Two stretches of a small protein make up the surface that the binder covers: part of a helix, and the loops on either side of it. The protein is a bacterial member of the thioredoxin family, and the sequence may be one domain of a longer chain. The binder is a nanobody. Every structure and every effect on binding described here is computed by a model that predicts and scores the interface; none is measured.

Target sequence: MKEVKLFMFDGCPHCRRAQELIDAILAEHPEYARVPLTVIDERLHPEVADQHDYYYVPTLFVGGEKLMEGAPSREAIEKVFARAVEA

Starting nanobody: QVQLQESGGGLVQPGGSLRLSCAASGDVSKIRWIGWYRQSPGKQRELVATIDIDGNTYHVYSVKGRFTISRENAKNAWYLQMNSLKPEDTGVYYCHAKLRGGRGSWGQGTQVTVSS

In silico complex, binder last:
């Protein structure tokens, strides 16, 4: 399985919603809880953010592949974790 | 691509002021936000302040009320006004631009030394 990276910044409303949805999905799907999840504040860690190609936050990557960018949805985040497990 | 050049650093006494400038050239329309960072000797580079294209600012607690980040729209330039400087503000100050759809860009840094 591959690592999931979430790019965000503190105080971003869409980022808060994405984290709430992630928490809910992981509670419903114990098989996803084993997926490595790294949350990166792009303003605190610009050197990490600079290595990834995205326009908006929140953004979710699996390995090196961007799967969700912008306003979050439950369906999109579920696909992210499904992709991470099958890899 | 965006190229950044800092200026305005120097030697100043405690309680003094400096104004740092960050001039941008190249694809400046791609800039999502500009940040100032600093690195003290033997320490990791740390965030000081950010400003986005809408003018929203953030300042870390240790500089809040003393430093002000700002933007000059007509010149593709950003500033860090540093007042009430303390010895602990000593370090190399870097300007960083996060770009839409791409890599960020860093300037070369400008030295700020606060010493009595």
């Amino acid at each position: 399985m591959k690592e999931v990276k979430l790019f965000m910044f503190d105080g971003c409303p869409h980022c808060r919603r994405a984290q709430e949805l992630i928490d809910a999905i992981l509670a419903e799907h114990p098989e996803y809880a084993r997926v490595p999840l790294t949350v990166i504040d792009e303003r605190l860690h610009p050197e990490v953010a600079d290595q990834h190609d995205y326009y908006y936050v929140p953004t979710l990557f699996v390995g090196g592949e961007k799967l969700m960018e912008g306003a979050p949805s439950r369906e999109a985040i579920e696909k992210v974790f499904a992709r991470a497990v099958e890899a | 691509q965006v190229q950044l050049q800092e200026s305005g650093g120097g030697l100043v006494q405690p309680g003094g002021s400096l104004r740092l400038s960050c001039a941008a050239s190249g694809d400046v329309s791609k800039i999502r936000w500009i940040g100032w960072y600093r690195q003290s000797p033997g320490k990791q580079r740390e965030l000081v302040a950010t400003i986005d294209i809408d003018g929203n600012t953030y300042h870390v607690y240790s500089v809040k009320g003393r430093f002000t980040i700002s933007r000059e729209n007509a010149k593709n330039a950003w500033y860090l006004q540093m007042n009430s400087l303390k010895p602990e503000d000593t370090g190399v100050y870097y300007c960083h631009a996060k770009l839409r759809g791409g890599r960020g860009s860093w300037g070369q840094g400008t030295q700020v030394t606060v010493s009595s």

On the target, E42, R43 and L44 lie in one loop, P46, A49 and D50 in the helix, and Y54 and Y55 in the next loop. In the starting nanobody's modelled pose, R32 in CDR1 forms a salt bridge with target E42, and its neighbour W33 packs against E42 and R43. T50 in CDR2 hydrogen-bonds to R43. In CDR3, H96 hydrogen-bonds to D50, K98 lies on A49 and Y54, and R100 lies on Y55. Framework residues Y37, L47 and W106 fill in around R43, L44 and P46. This nanobody is the first lead.

Should I prioritize the mutant with W to Y at position 33, H to I at position 96 and G to K at position 104 when choosing which binders to make?

Prediction: No, deprioritize it; binding falls sharply. In the current lead, W33 packs on target E42 and R43, H96 packs on P46 and hydrogen-bonds to D50, and G104 only grazes D50. The model cannot place the mutant reliably, so its new contacts can't be read. One likely factor is that isoleucine's side chain cannot hydrogen-bond to D50 as histidine's does. The lead is unchanged.

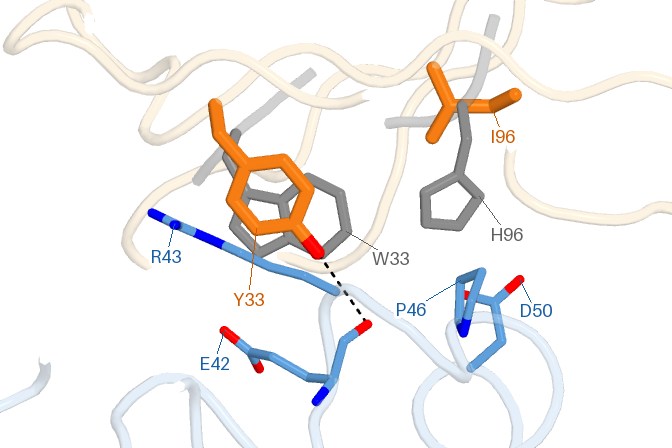
W to Y at position 33 and H to I at position 96, near target E42, R43, P46 and D50, with the old side chains gray, the new ones orange and the target's residues blue. Dashes in these pictures mark polar contacts in a single prediction; the text follows the consensus of the predictions, so the two can differ.

Do W to F at position 33, G to R at position 101 and G to P at position 102 together strengthen how the binder holds onto the target?

Prediction: No, binding stays roughly where it was. F33 keeps the packing on target E42 and R43, probably because one flat aromatic ring stands in for another. In CDR3, P102 now packs on D53, where glycine made only light contact, while R101 still just brushes the loop at H52, D53 and Y54. The lead stays.

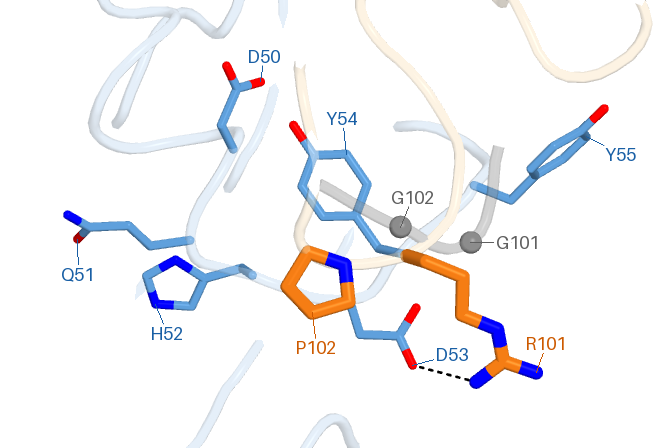
G to R at position 101 and G to P at position 102, near target D50, Q51, H52, D53, Y54 and Y55.

Would you kindly tell me whether the mutant with G to S at position 101 and G to D at position 104 is a gain or a loss for binding, in your view?

Prediction: Seemingly a loss. Both glycines touch the target only lightly, G101 at D53, Y54 and Y55 and G104 at D50, yet the model loses its sure placement once they change. Perhaps these tight spots have little room for any side chain, though the pair doesn't show which mutation matters more. The lead stays.

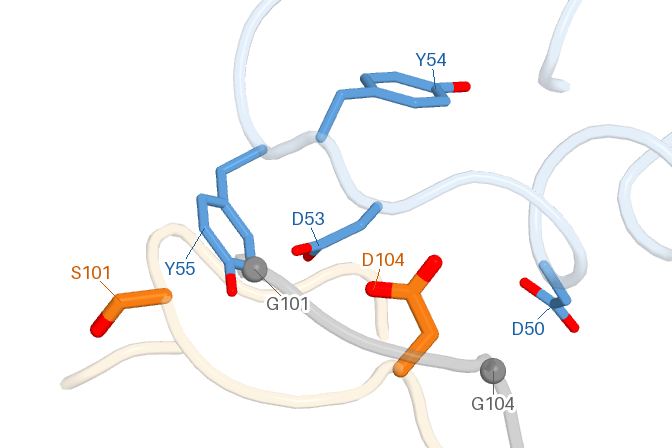
G to S at position 101 and G to D at position 104, near target D50, D53, Y54 and Y55.

If the mutant with W to E at position 33, K to I at position 98 and G to I at position 101 were made, would it lose grip on the target?

Prediction: Yes, its grip would loosen a great deal. W33 sits on target E42 and R43, and K98 on A49 and Y54; the mutant has no dependable pose to compare. A plausible contributor is E33, which brings a negative charge close to the negative E42. The three mutations aren't separated, and none is kept.

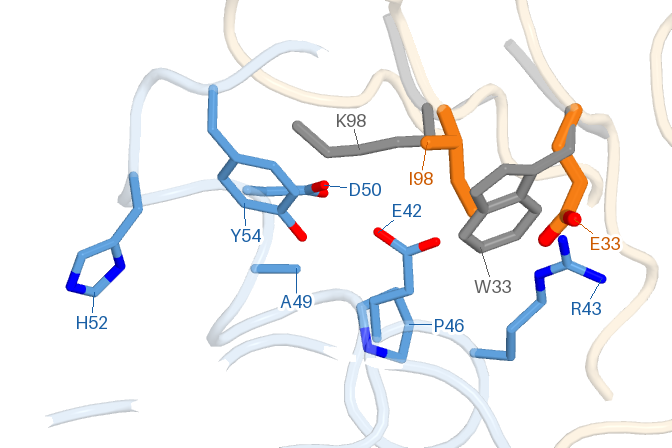
W to E at position 33 and K to I at position 98, laid onto the earlier design's pose, near target E42, R43, P46, A49, D50, H52 and Y54.

Should I prioritize the mutant with W to F at position 33, G to P at position 102 and R to G at position 103 when choosing which binders to make?

Prediction: Yes, prioritize it; binding rises. F33 again packs on target E42 and R43, and P102 on D53. The new feature is at 103, where arginine only skimmed D50 and glycine now forms a backbone-to-backbone hydrogen bond with it; K98 also comes to pack on D50. The first two mutations gave no gain earlier alongside R101, so G103 may be what helps, though R101 is also absent here. All three mutations carry forward into the new lead.

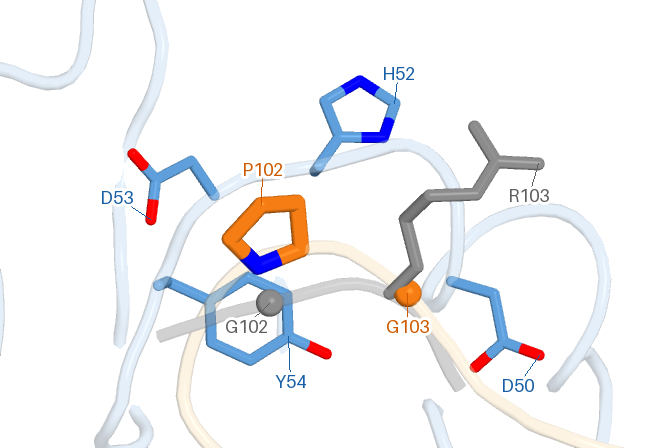
G to P at position 102 and R to G at position 103, near target D50, H52, D53 and Y54.

Do G to Q at position 104 and S to Y at position 105 strengthen how the binder holds onto the target?

Prediction: No, binding gets much weaker. In the current lead both residues merely graze target D50 at the end of CDR3, so little direct contact is at stake. The mutant nevertheless loses its trusted placement, possibly because two larger side chains crowd the spot. The lead stays.

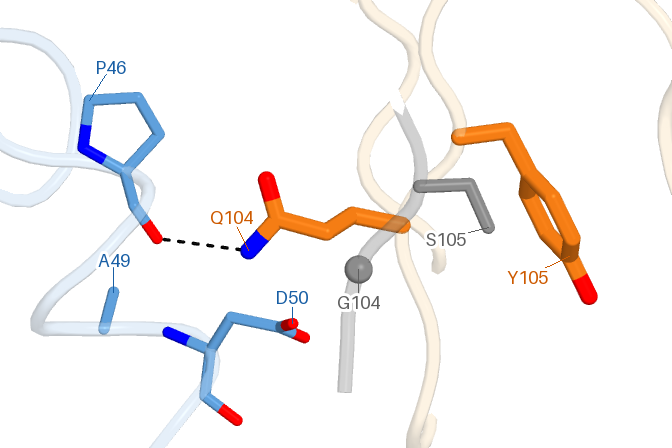
G to Q at position 104 and S to Y at position 105, near target P46, A49 and D50.

Would you kindly tell me whether the mutant with G to I at position 101, P to I at position 102 and G to K at position 104 is a gain or a loss for binding, in your view?

Prediction: Seemingly a loss. I102 spreads over target Q51, H52 and D53, where proline reached only D53. Against that, G101's backbone hydrogen bond with Y54 disappears, I101 only skims D53, and K98 no longer packs on D50. K104 still just grazes D50. The wider packing at 102 apparently doesn't repay those losses. The lead stays.

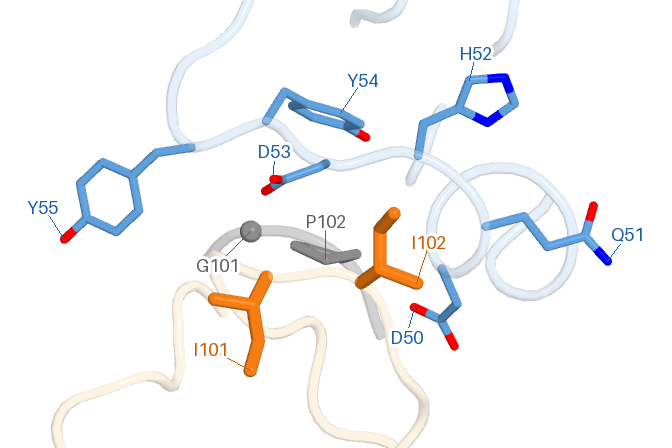
G to I at position 101 and P to I at position 102, near target D50, Q51, H52, D53, Y54 and Y55.

If the mutant with I to V at position 34 and R to W at position 100 were made, would it lose grip on the target?

Prediction: No, its grip would tighten. R100 packs on target Y55 alone, whereas W100 covers both Y55 and Y56, a natural match of aromatic with aromatic. T50 gives up its hydrogen bond to R43, and position 34 has no steady target contact in either version. W100 is the likelier source of the gain, though the two mutations arrive together. Both carry forward.

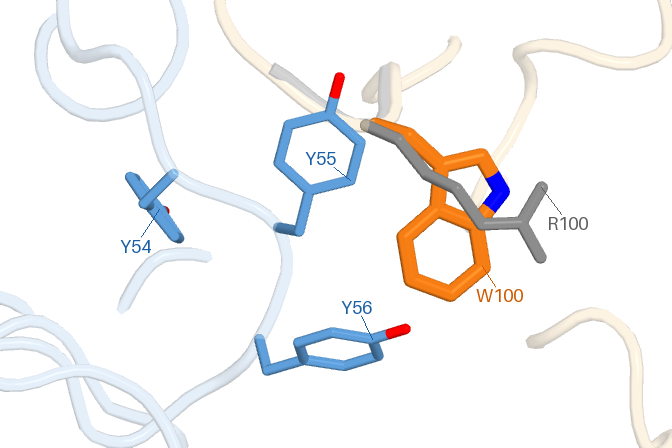
R to W at position 100, near target Y54, Y55 and Y56.

Should I prioritize the mutant with F to E at position 33 and K to D at position 98 when choosing which binders to make?

Prediction: No, deprioritize it; binding falls sharply. F33 packs on target E42 and R43, and K98 on A49 and D50. Each mutation puts a negative charge near a negative target residue, E42 or D50, and repulsion probably contributes to the loss of a clear pose. The lead stays.

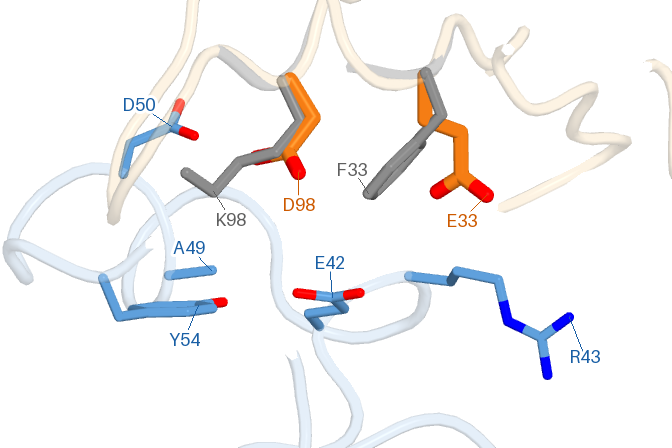
F to E at position 33 and K to D at position 98, laid onto the earlier design's pose, near target E42, R43, A49, D50 and Y54.

Do R to K at position 32, G to Y at position 101 and P to M at position 102 strengthen how the binder holds onto the target?

Prediction: No, binding gets much weaker, and the contacts hardly say why. K32 keeps the salt bridge with target E42 and the hydrogen bond to the backbone of Y55. Y101 keeps its backbone bond with Y54 and adds packing on Y55, M102 reaches Q51, H52 and D53, and T50 regains its bond to R43. The one visible loss is W100's packing on Y56. The lead stays.

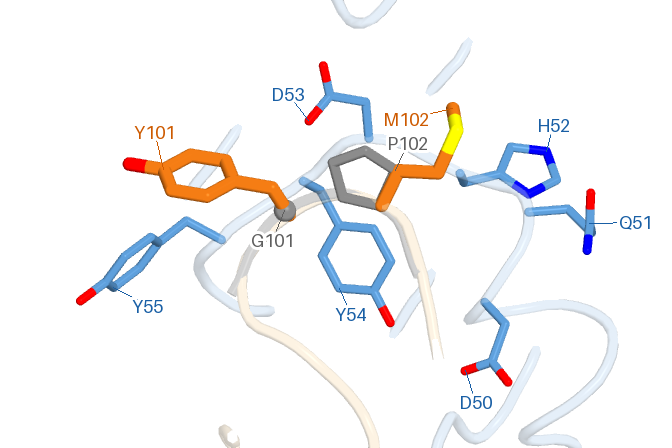
G to Y at position 101 and P to M at position 102, near target D50, Q51, H52, D53, Y54 and Y55.

Would you kindly tell me whether the mutant with R to Y at position 32 and G to D at position 55 is a gain or a loss for binding, in your view?

Prediction: Seemingly a loss. R32 pairs with target E42 through a salt bridge and also bonds to the backbone of Y55. Y32 packs on and hydrogen-bonds to E42 but misses Y55, and an uncharged side chain can't replace the salt bridge. T50 regains its bond to R43, which doesn't offset the loss. Position 55 has no steady contact before or after. The lead stays.

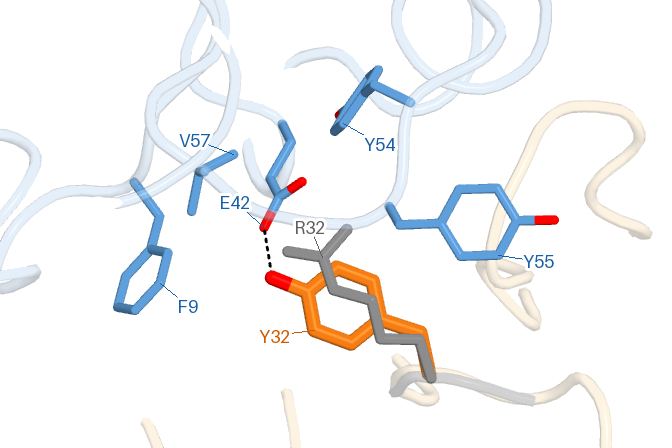
R to Y at position 32, near target F9, E42, Y54, Y55 and V57.

If the mutant with T to I at position 50, Y to W at position 58 and P to I at position 102 were made, would it lose grip on the target?

Prediction: No, its grip would tighten. I102 packs on target Q51, H52 and D53 and adds a backbone hydrogen bond to D53, where proline packed on D53 alone. I50 still packs on R43, while W58 touches R43 more lightly than Y58 did. The larger greasy surface at 102 is the most visible improvement, but credit can't be divided with certainty. All three mutations carry forward.

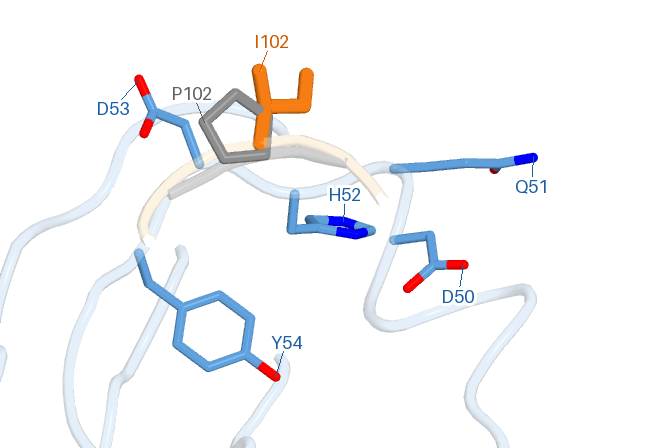
P to I at position 102, near target D50, Q51, H52, D53 and Y54.

Should I prioritize the mutant with R to Y at position 32 and I to T at position 50 when choosing which binders to make?

Prediction: No, deprioritize it; binding falls sharply. T50 packs on target R43 and hydrogen-bonds to it, a contact I50 lacks. Y32, however, again trades the salt bridge with E42 and the bond to Y55's backbone for packing and a hydrogen bond at E42. Losing the charge pair probably costs more than the new bond returns. The lead stays.

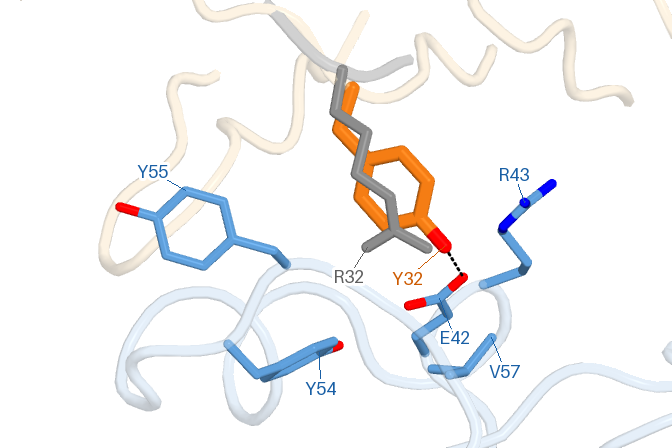
R to Y at position 32, near target E42, R43, Y54, Y55 and V57.

Do K to R at position 98, G to R at position 101 and G to E at position 103 strengthen how the binder holds onto the target?

Prediction: No, binding gets much weaker. In the current lead K98 packs on target A49, D50 and Y54, while G101 and G103 make backbone bonds with Y54 and D50. None of this can be traced in the mutant, whose position is uncertain. E103 brings a negative charge towards D50, a likely part of the trouble. The lead stays.

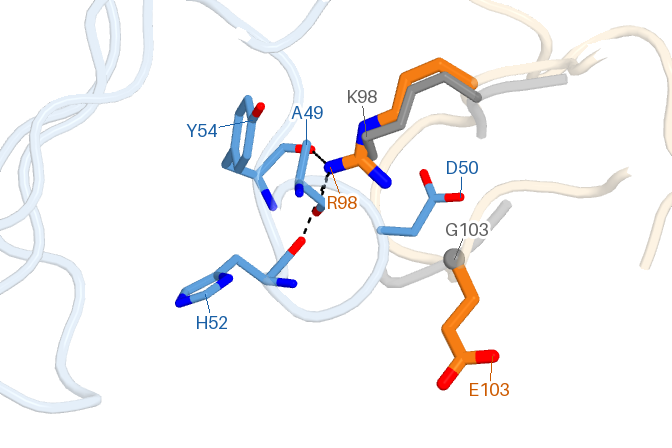
K to R at position 98 and G to E at position 103, near target A49, D50, H52 and Y54.

Would you kindly tell me whether the mutant with R to Y at position 32, N to D at position 56 and I to P at position 102 is a gain or a loss for binding, in your view?

Prediction: Seemingly a loss, and a large one. P102 keeps only the packing on target D53, giving up Q51, H52 and the backbone bond to D53. Y32 once more lacks the salt bridge with E42 and the bond to Y55. Position 56 makes no steady contact either way. Smaller greasy coverage and a missing charge pair both plausibly hurt. The lead stays.

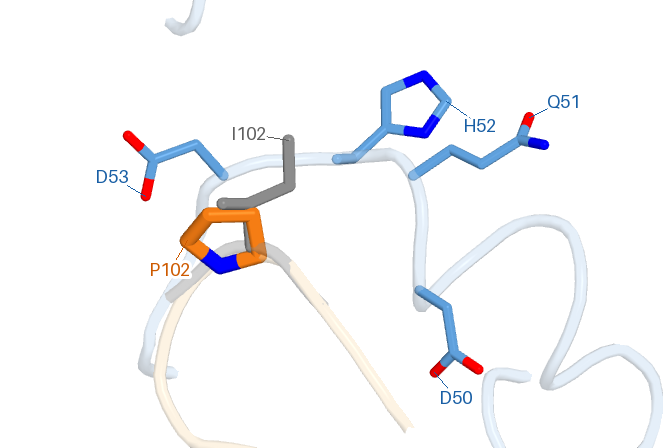
I to P at position 102, near target D50, Q51, H52 and D53.

If the mutant with R to K at position 32, I to F at position 50 and W to F at position 58 were made, would it lose grip on the target?

Prediction: Yes, its grip would loosen. The contacts don't explain it: K32 keeps the salt bridge with target E42 and the bond to Y55's backbone, F50 still packs on R43, and F58 touches R43 as lightly as W58 does. The lead stays.

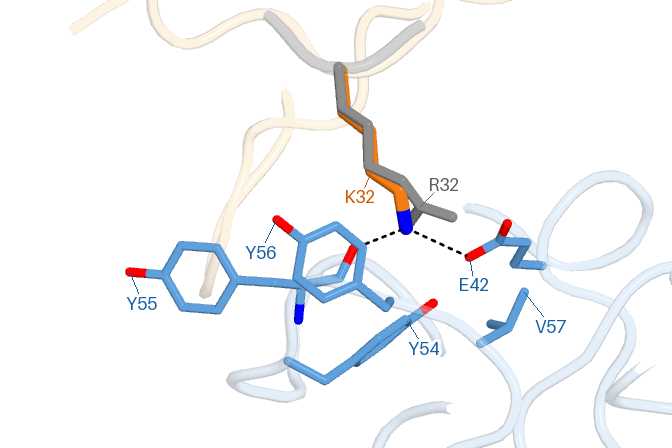
R to K at position 32, near target E42, Y54, Y55, Y56 and V57.

Should I prioritize the mutant with F to I at position 33, I to V at position 102 and G to P at position 103 when choosing which binders to make?

Prediction: No, deprioritize it; binding falls sharply. The current lead has F33 on target E42, I102 on Q51, H52 and D53, and G103 bonded through its backbone to D50. The mutant settles into no trustworthy pose. I33 is greasy but has no aromatic ring, which may matter; the mutations at 102 and 103 could contribute just as well. The lead stays.

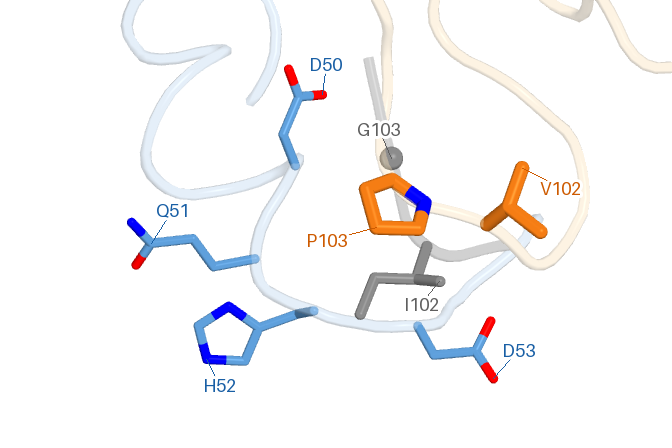
I to V at position 102 and G to P at position 103, near target D50, Q51, H52 and D53.

Do I to T at position 50, G to A at position 101 and I to S at position 102 strengthen how the binder holds onto the target?

Prediction: No, binding gets much weaker. S102 packs only on target D53, being too small and polar to replace isoleucine's cover over Q51 and H52, and its backbone bond to D53 goes too. A101 packs on Y55 but loses the backbone bond with Y54, and K98 leaves Y54. T50's hydrogen bond to R43 doesn't make up for this. The lead stays.

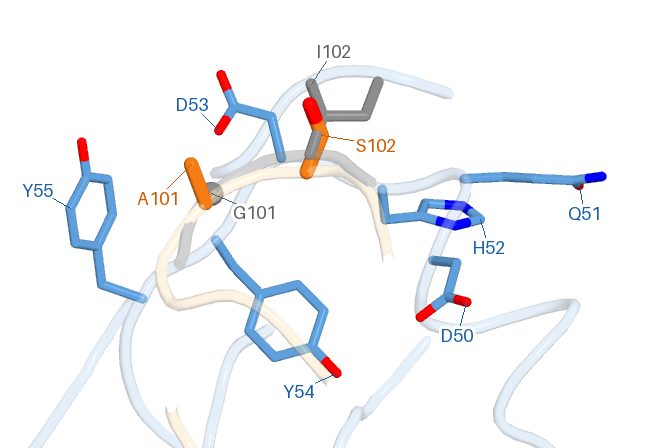
G to A at position 101 and I to S at position 102, near target D50, Q51, H52, D53, Y54 and Y55.

Would you kindly tell me whether the mutant with R to Q at position 32, F to L at position 33 and G to T at position 104 is a gain or a loss for binding, in your view?

Prediction: Seemingly a loss, again a large one. R32 holds target E42 and the backbone of Y55, F33 packs on E42, and G104 grazes D50; the mutant's own contacts can't be read with confidence. Glutamine has no charge with which to form a salt bridge, a probable contributor among the three. The lead stays.

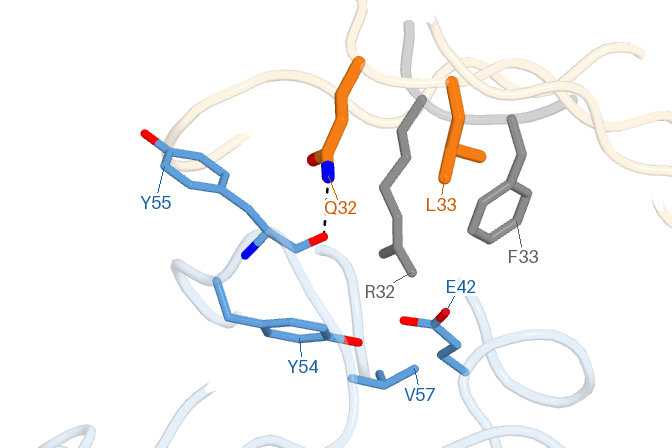
R to Q at position 32 and F to L at position 33, near target E42, Y54, Y55 and V57.

The best design overall is therefore the mutant that brought in I50, W58 and I102, on top of F33, V34, W100 and G103 from earlier leads. Its predicted binding is far better than that of the starting nanobody.

Final nanobody: QVQLQESGGGLVQPGGSLRLSCAASGDVSKIRFVGWYRQSPGKQRELVAIIDIDGNTWHVYSVKGRFTISRENAKNAWYLQMNSLKPEDTGVYYCHAKLWGIGGSWGQGTQVTVSS

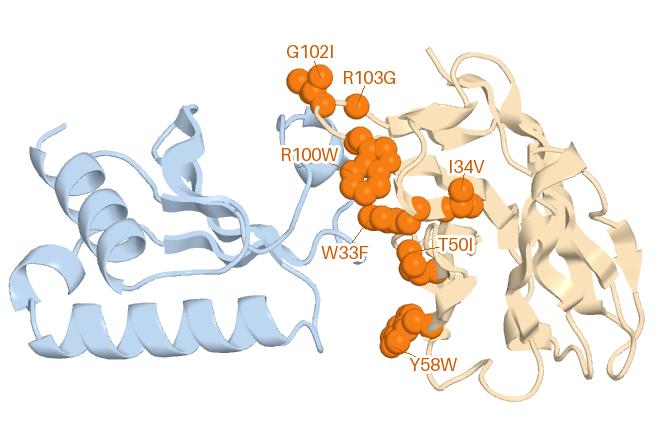
The whole final complex, with the target pale blue, the binder pale orange and the side chains that differ from the start shown as orange spheres.

What does this target want from a binder? The predictions favor a positive charge at position 32, facing target E42. Arginine is the safest choice: tyrosine and glutamine appear only in losing mutants, and lysine keeps the contacts but also loses in mixed company. At 33 they favor phenylalanine against E42; glutamate loses both times, and tyrosine, isoleucine and leucine also lose, though never alone.

CDR3 carries much of the rest. The predictions favor keeping H96 and K98 near D50, a broad aromatic at 100 over Y55 and Y56, and isoleucine at 102 over Q51, H52 and D53. Glycine looks best at 101 and 103, where the backbone bonds with Y54 and D50, and at 104, where every replacement sits in a losing mutant. At 50, isoleucine belongs to the best design, and threonine's extra bond to R43 rescues neither mutant that restores it.

Avoid negative charges beside E42 and D50, and side chains in place of the CDR3 glycines. Y37, L47 and W106 support the edge around R43, L44 and P46 but are never varied, so their importance remains untested. Since most mutations come in groups, these are leanings rather than rules.